Engineer: The target is a PepSY domain-containing protein from Alphaproteobacteria, possibly just one domain of it: MLAADEHDDVLKAIKRGELMSYAKIKRIAESKLNGVVVGQQLRRTNRGWQYDLRIRRKDGKVLVAIVDARTGRIVATR

The starting minibinder is: QEPFEFDFPEGISSEDFLNGFLLEFLDWLVERGLEISGEDFSRFADSLRRDPEFRPGNKEKRSRLVQRKLEAFLRDLRRRAREEAQ

This is the structural model for those sequences.
Amino acid sequence: MLAADEHDDVLKAIKRGELMSYAKIKRIAESKLNGVVVGQQLRRTNRGWQYDLRIRRKDGKVLVAIVDARTGRIVATR
Amino acid sequence: QEPFEFDFPEGISSEDFLNGFLLEFLDWLVERGLEISGEDFSRFADSLRRDPEFRPGNKEKRSRLVQRKLEAFLRDLRRRAREEAQ
């Protein structure tokens, strides 16, 4: 869980429009990768905020999608 | 107020469920223009984490728990805001 000061940073980022809503991030990733998010972690990087999403696909495989939290772009999968 | 709903996928851990819930809760707060400090958010999160009814396998009890805690949390926020304005 994020510390209180990290939570304040996330709230400020949301209010400034620097993060897309998590519900929308989740929908974009689930649609593009044909799966369901079963885990998530928001991380701050030197290039901005990113989500690590664990996604269970319809075939039962689980992958990790790295998603730009501002734009919803899937940066990488592994 | 409008009900807060959060889907819970099969196979998610309690920790991942809580994390996802809290991210959607932040969305919900911002959408309604509700102010919250990091400390207040952390207290709310801890209250849910400690409650045995906040578990993946009991959607009805979980929904009632969330509603109850949210109402108490919002009452407390409004009360403190009035006190600071005086």

Analyst: Every structure and binding effect here is computed, not measured.

Engineer: What happens with E15→R and I36→L? Binder E15, in helix 1, grazes target M1, and loop residue I36 grazes target L11.

Analyst: Computed binding goes down, and the mutant has no reliable placement. Such light contacts don't explain the drop. The starting design remains the current lead.

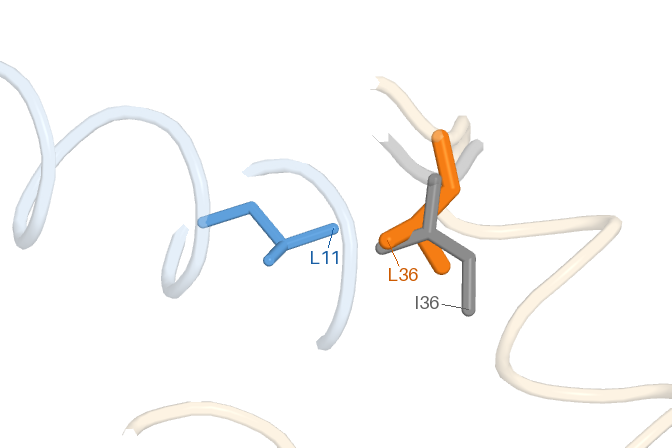
I36→L near target L11, with the old side chain gray, the new one orange and target residues blue. The close-ups each come from a single predicted structure, whose polar contacts are dashed; the text counts only contacts that most of the models share.

Engineer: And P9→F with F41→K? The loop proline rests on target V36 and V38, and F41, in helix 2, on target H7.

Analyst: This mutant is far less likely to bind, by the model, and its position is uncertain. Losing proline may loosen the loop, while lysine is a poor substitute for a ring against histidine.

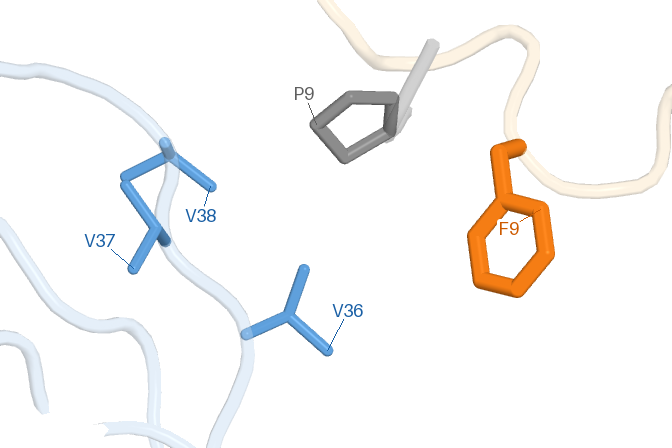
P9→F laid onto the earlier pose, by target V36, V37 and V38.

Engineer: What about L23→N and E35→M? L23, in helix 1, sits against target Y22, Q40 and Y51. Loop residue E35 makes a salt bridge to target K15.

Analyst: Computed binding falls steeply, with no dependable pose. Polar asparagine probably suits that aromatic patch badly, and methionine cannot make a salt bridge. Either could be responsible.

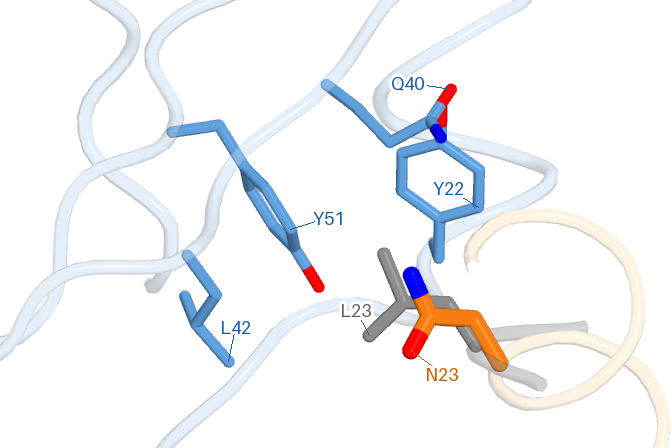
L23→N laid onto the earlier pose, by target Y22, Q40, L42 and Y51.

Engineer: How about E10→K and G38→L? Loop residue E10 has a backbone hydrogen bond with target R56, and G38, in helix 2, has one with target D8.

Analyst: The model finds it less likely to bind and cannot place it firmly. Lysine may be repelled by the arginine, and leucine may crowd a close backbone approach.

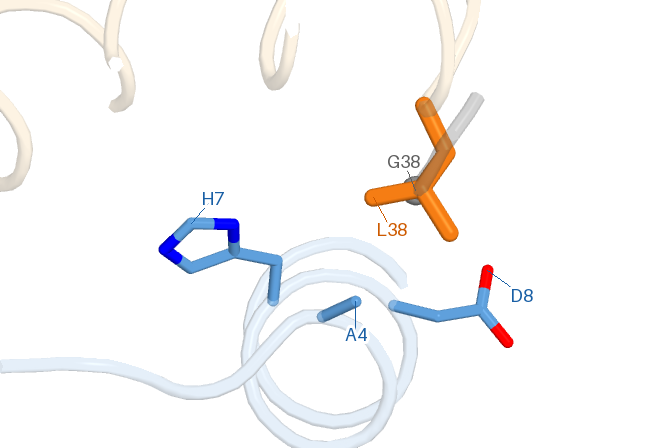
G38→L beside target A4, H7 and D8.

Engineer: Take the loop swaps G11→A and S37→A. G11 brushes target R56, and S37 brushes target D8 and L11.

Analyst: Computed binding is essentially unchanged, so neither is kept. Binder A11 skims target V38, and A37 skims target D8. Nearby, binder E10 trades its backbone bond with target R56 for a salt bridge. These marginal positions seem to tolerate alanine.

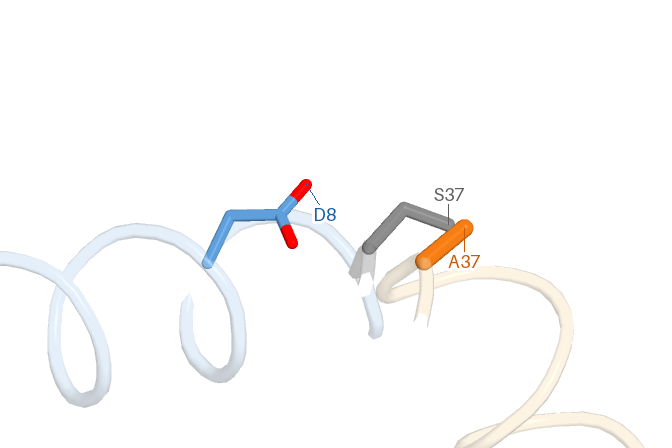
S37→A next to target D8.

Engineer: What do E24→Y and K61→V do? E24, in helix 1, lies against target Y22 and forms a salt bridge with target K26. K61, in helix 3, has no lasting target contact.

Analyst: Computed binding goes up sharply, and this becomes the current lead. Binder Y24 covers target Y22 and A23, while V61 stays off the interface. Binder N19 now rests on target M1 and hydrogen-bonds to its backbone, though binder I12 and L26 lose some packing. The ring's broader surface may outweigh the lost salt bridge, but neither swap is tested alone.

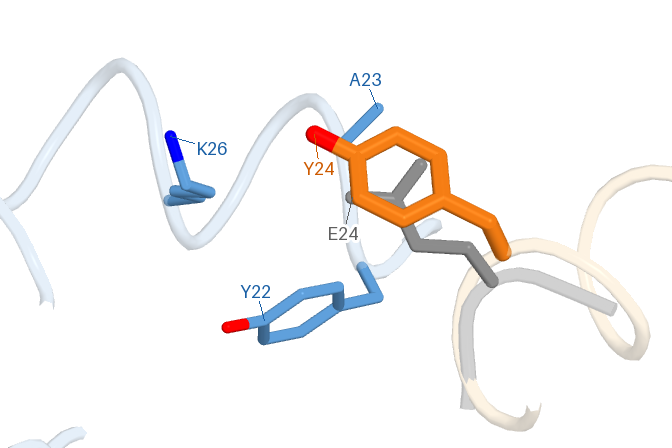
E24→Y with target Y22, A23 and K26.

Engineer: From there, D27→S and R68→E? D27, in helix 1, touches target S21 and Y22 and hydrogen-bonds to the backbone of target Y22 and A23. R68, in helix 3, is off the interface.

Analyst: By the model, it is less likely to bind. Binder S27 only grazes those residues, E68 makes no steady contact, and N19 loses its bond to target M1. Aspartate is good at accepting backbone hydrogen bonds at a helix's start, and serine is probably too short here.

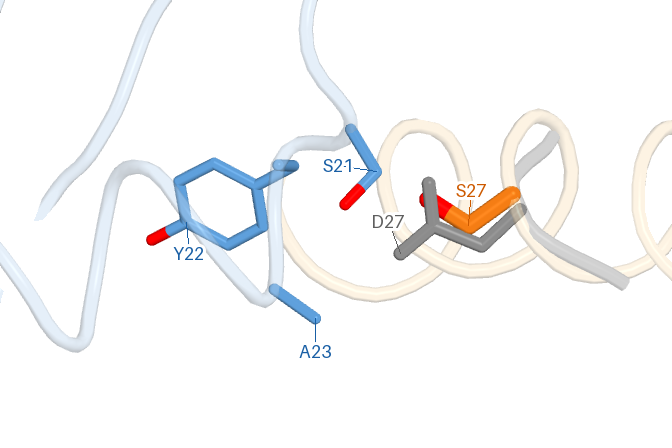
D27→S facing target S21, Y22 and A23.

Engineer: What of L22→A with L23→F? Both are in helix 1 and touch target M1, and L23 also meets target Y22, Q40 and Y51.

Analyst: Computed binding drops a long way, leaving no trustworthy pose. Shrinking one side chain while enlarging its neighbor may upset the helix's fit.

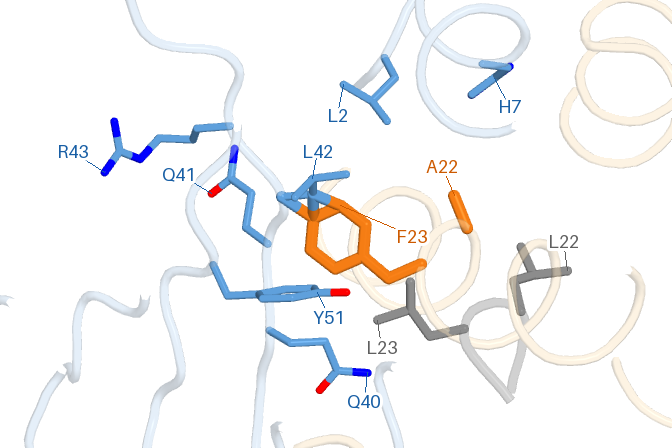
L23→F and L22→A near target L2, H7, Q40, L42 and Y51.

Engineer: And L22→A with N19→T? Both helix 1 residues lean on target M1, and N19 bonds to its backbone.

Analyst: The mutant is much less likely to bind, by the model. Binder T19 keeps the hydrogen bond but packs against target Q40 instead, and A22 just brushes target L2 and H7. Binder L23 also leaves target M1, so a looser hold on that end of the target may be the cost.

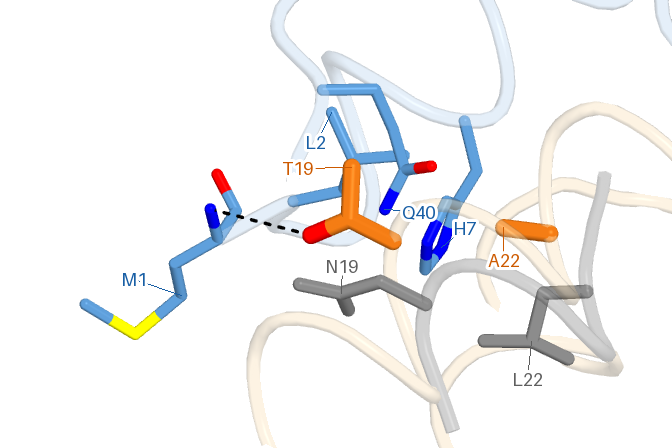
N19→T and L22→A with target M1, L2, H7 and Q40.

Engineer: Suppose L23→F comes with V66→A. L23 touches target M1, Y22, Q40 and Y51, while V66, in helix 3, has no regular target contact.

Analyst: Computed binding goes down. Binder F23 keeps target Y22, Q40 and Y51 and reaches L42, but both it and binder N19 let go of target M1. A66 stays clear of the target. The larger ring may fit only by disturbing its neighbors.

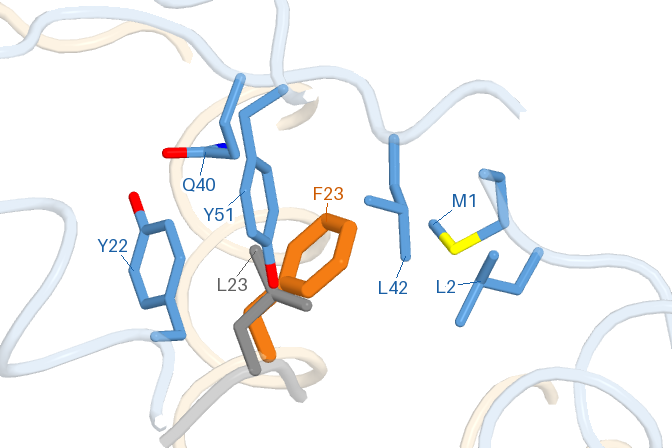
L23→F among target M1, L2, Y22, Q40, L42 and Y51.

Engineer: How do N19→F and L23→K fare? N19 holds target M1, and L23 fills the patch by target Y22 and Y51.

Analyst: Binding becomes far less likely in the model, with no settled pose. Phenylalanine cannot make asparagine's side-chain hydrogen bond, and lysine would probably bury a charge.

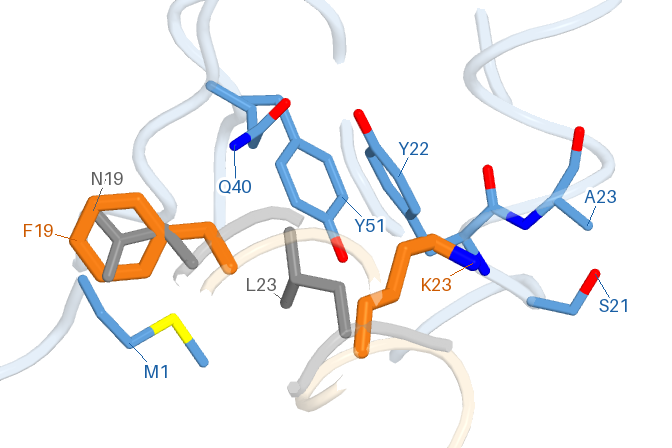
L23→K and N19→F laid onto the earlier pose, by target M1, Y22, Q40 and Y51.

Engineer: And N19→H with L23→F, at those same contacts?

Analyst: Computed binding plunges, and the placement is unreliable. Histidine can hydrogen-bond, but two rings a helical turn apart may be too bulky.

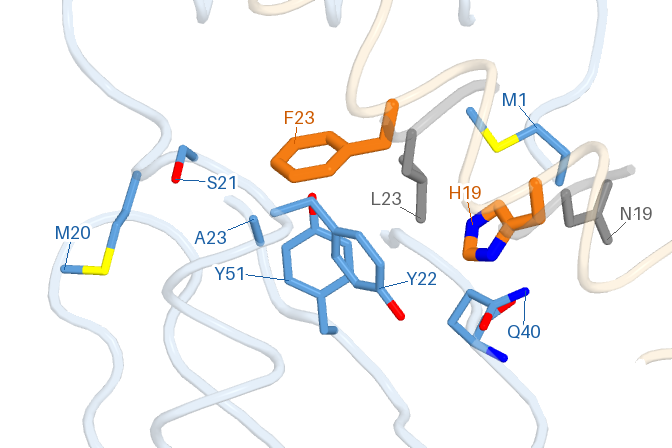
L23→F and N19→H laid onto the earlier pose, by target M1, Y22, Q40 and Y51.

Engineer: In helix 2, what about F41→L and S42→N? F41 lies against target M1 and H7, and S42 hydrogen-bonds to that histidine.

Analyst: The model rates it much less likely to bind. Both new residues still engage target H7, and binder N42 adds target A4. However, binder L41, N19 and L23 all lack contact with target M1, suggesting that the phenylalanine helps hold it in place.

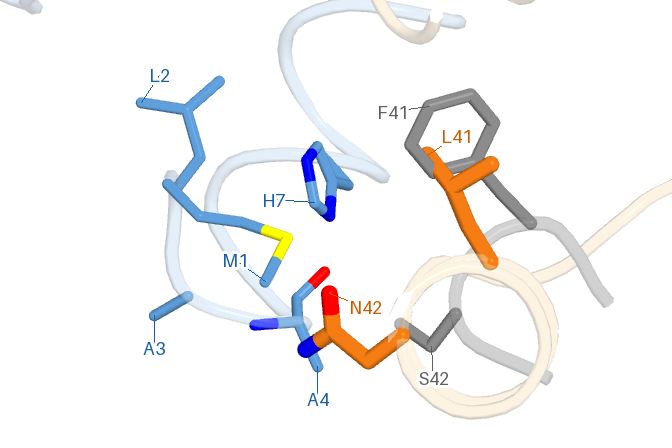
S42→N and F41→L by target M1, A4 and H7.

Engineer: What about L26→H and S37→P? L26, in helix 1, rests on target I14, and loop residue S37 skims target D8 and L11.

Analyst: There is a large fall in computed binding, and no clear pose. Histidine may be too polar for that greasy surface, or proline may distort the loop.

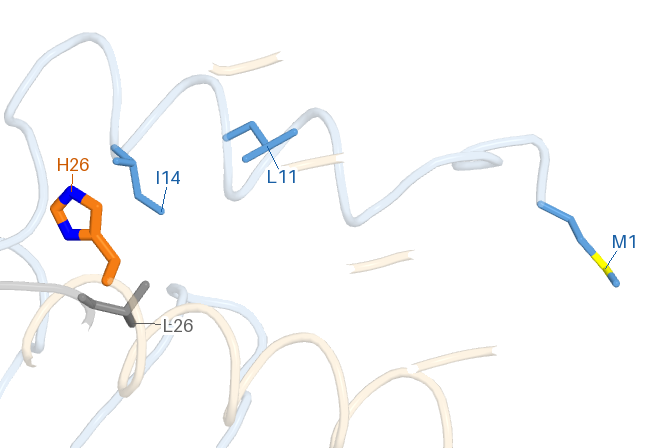
L26→H near target M1, L11 and I14.

Engineer: And L22→A with I36→V? L22 sits on target M1, and I36 on target L11.

Analyst: It is more likely to bind, by the model, and becomes the current lead. Binder A22 still touches target M1, and V36 makes a backbone hydrogen bond with target H7. Binder L26 shifts from target I14 to H7, V10 and L11. Smaller side chains may let the helices settle together. Since L22→A also appears in mutants that fare badly, its effect may depend on its partner swap.

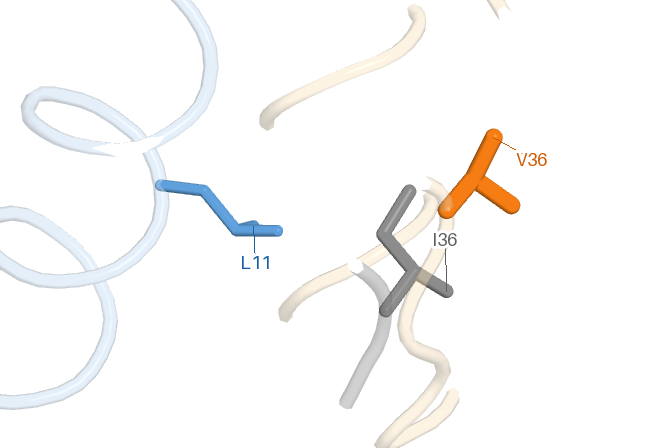
I36→V beside target L11.

Engineer: On that design, L23→F and N58→S? L23 now meets target Y22, Q40, L42 and Y51, while loop residue N58 has no stable target contact.

Analyst: Computed binding goes down heavily, and the pose is uncertain. Every mutant carrying F23 falls behind, which points to the ring's bulk, though it never appears alone.

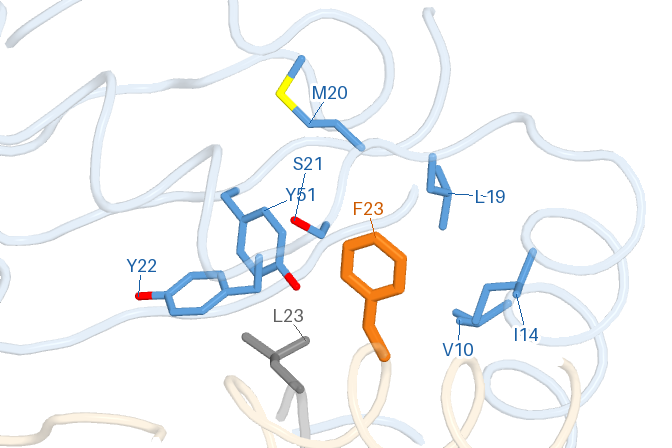
L23→F near target I14, S21, Y22 and Y51.

Engineer: What about G20→D and D27→S in helix 1? G20 grazes target Q40, and D27 bonds to the backbone of target Y22 and A23.

Analyst: By the model, this is far less likely to bind, with no secure placement. Serine probably forfeits those bonds again, and aspartate may crowd the space by target Q40.

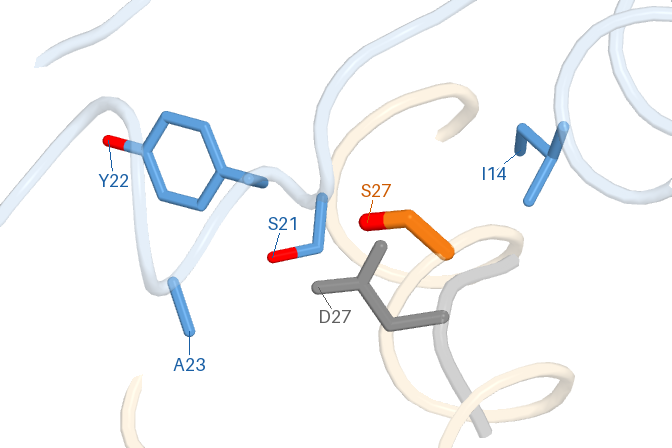
D27→S near target I14, S21, Y22 and A23.

Engineer: Which design is best overall?

Analyst: The one carrying L22→A, E24→Y, I36→V and K61→V. It is far more likely to bind than the start, by the model, and its predicted interface is confident: QEPFEFDFPEGISSEDFLNGFALYFLDWLVERGLEVSGEDFSRFADSLRRDPEFRPGNKEVRSRLVQRKLEAFLRDLRRRAREEAQ

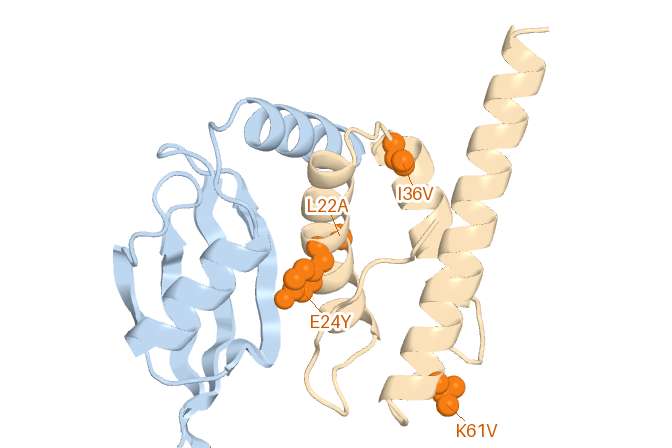
The final complex, with the target pale blue, the binder pale orange and the changed side chains as orange spheres.

Engineer: So what does this target want from a binder?

Analyst: The predictions favor an interface carried by helix 1, though paired swaps make each preference an inference. Binder L23 supplies a medium-sized hydrophobic side chain for target Y22, Q40, L42 and Y51. Beside it, aromatic Y24 covers target Y22 and A23, and D27 accepts hydrogen bonds from their backbone.

Target M1 favors a cradle of binder N19, A22 and F41: a compact polar group, a small nonpolar one and a ring. Hydrophobic binder L26, L29 and V30 cover the target helix around L11 and I14, while compact V36 and G38 make backbone bonds to target H7 and D8. Acidic binder D16 and E35 pair with target R54 and K15.

In the binder, the predictions argue against polar, charged or bulkier residues at 23, rings at 19, serine at 27, histidine at 26, and giving up the phenylalanine at 41.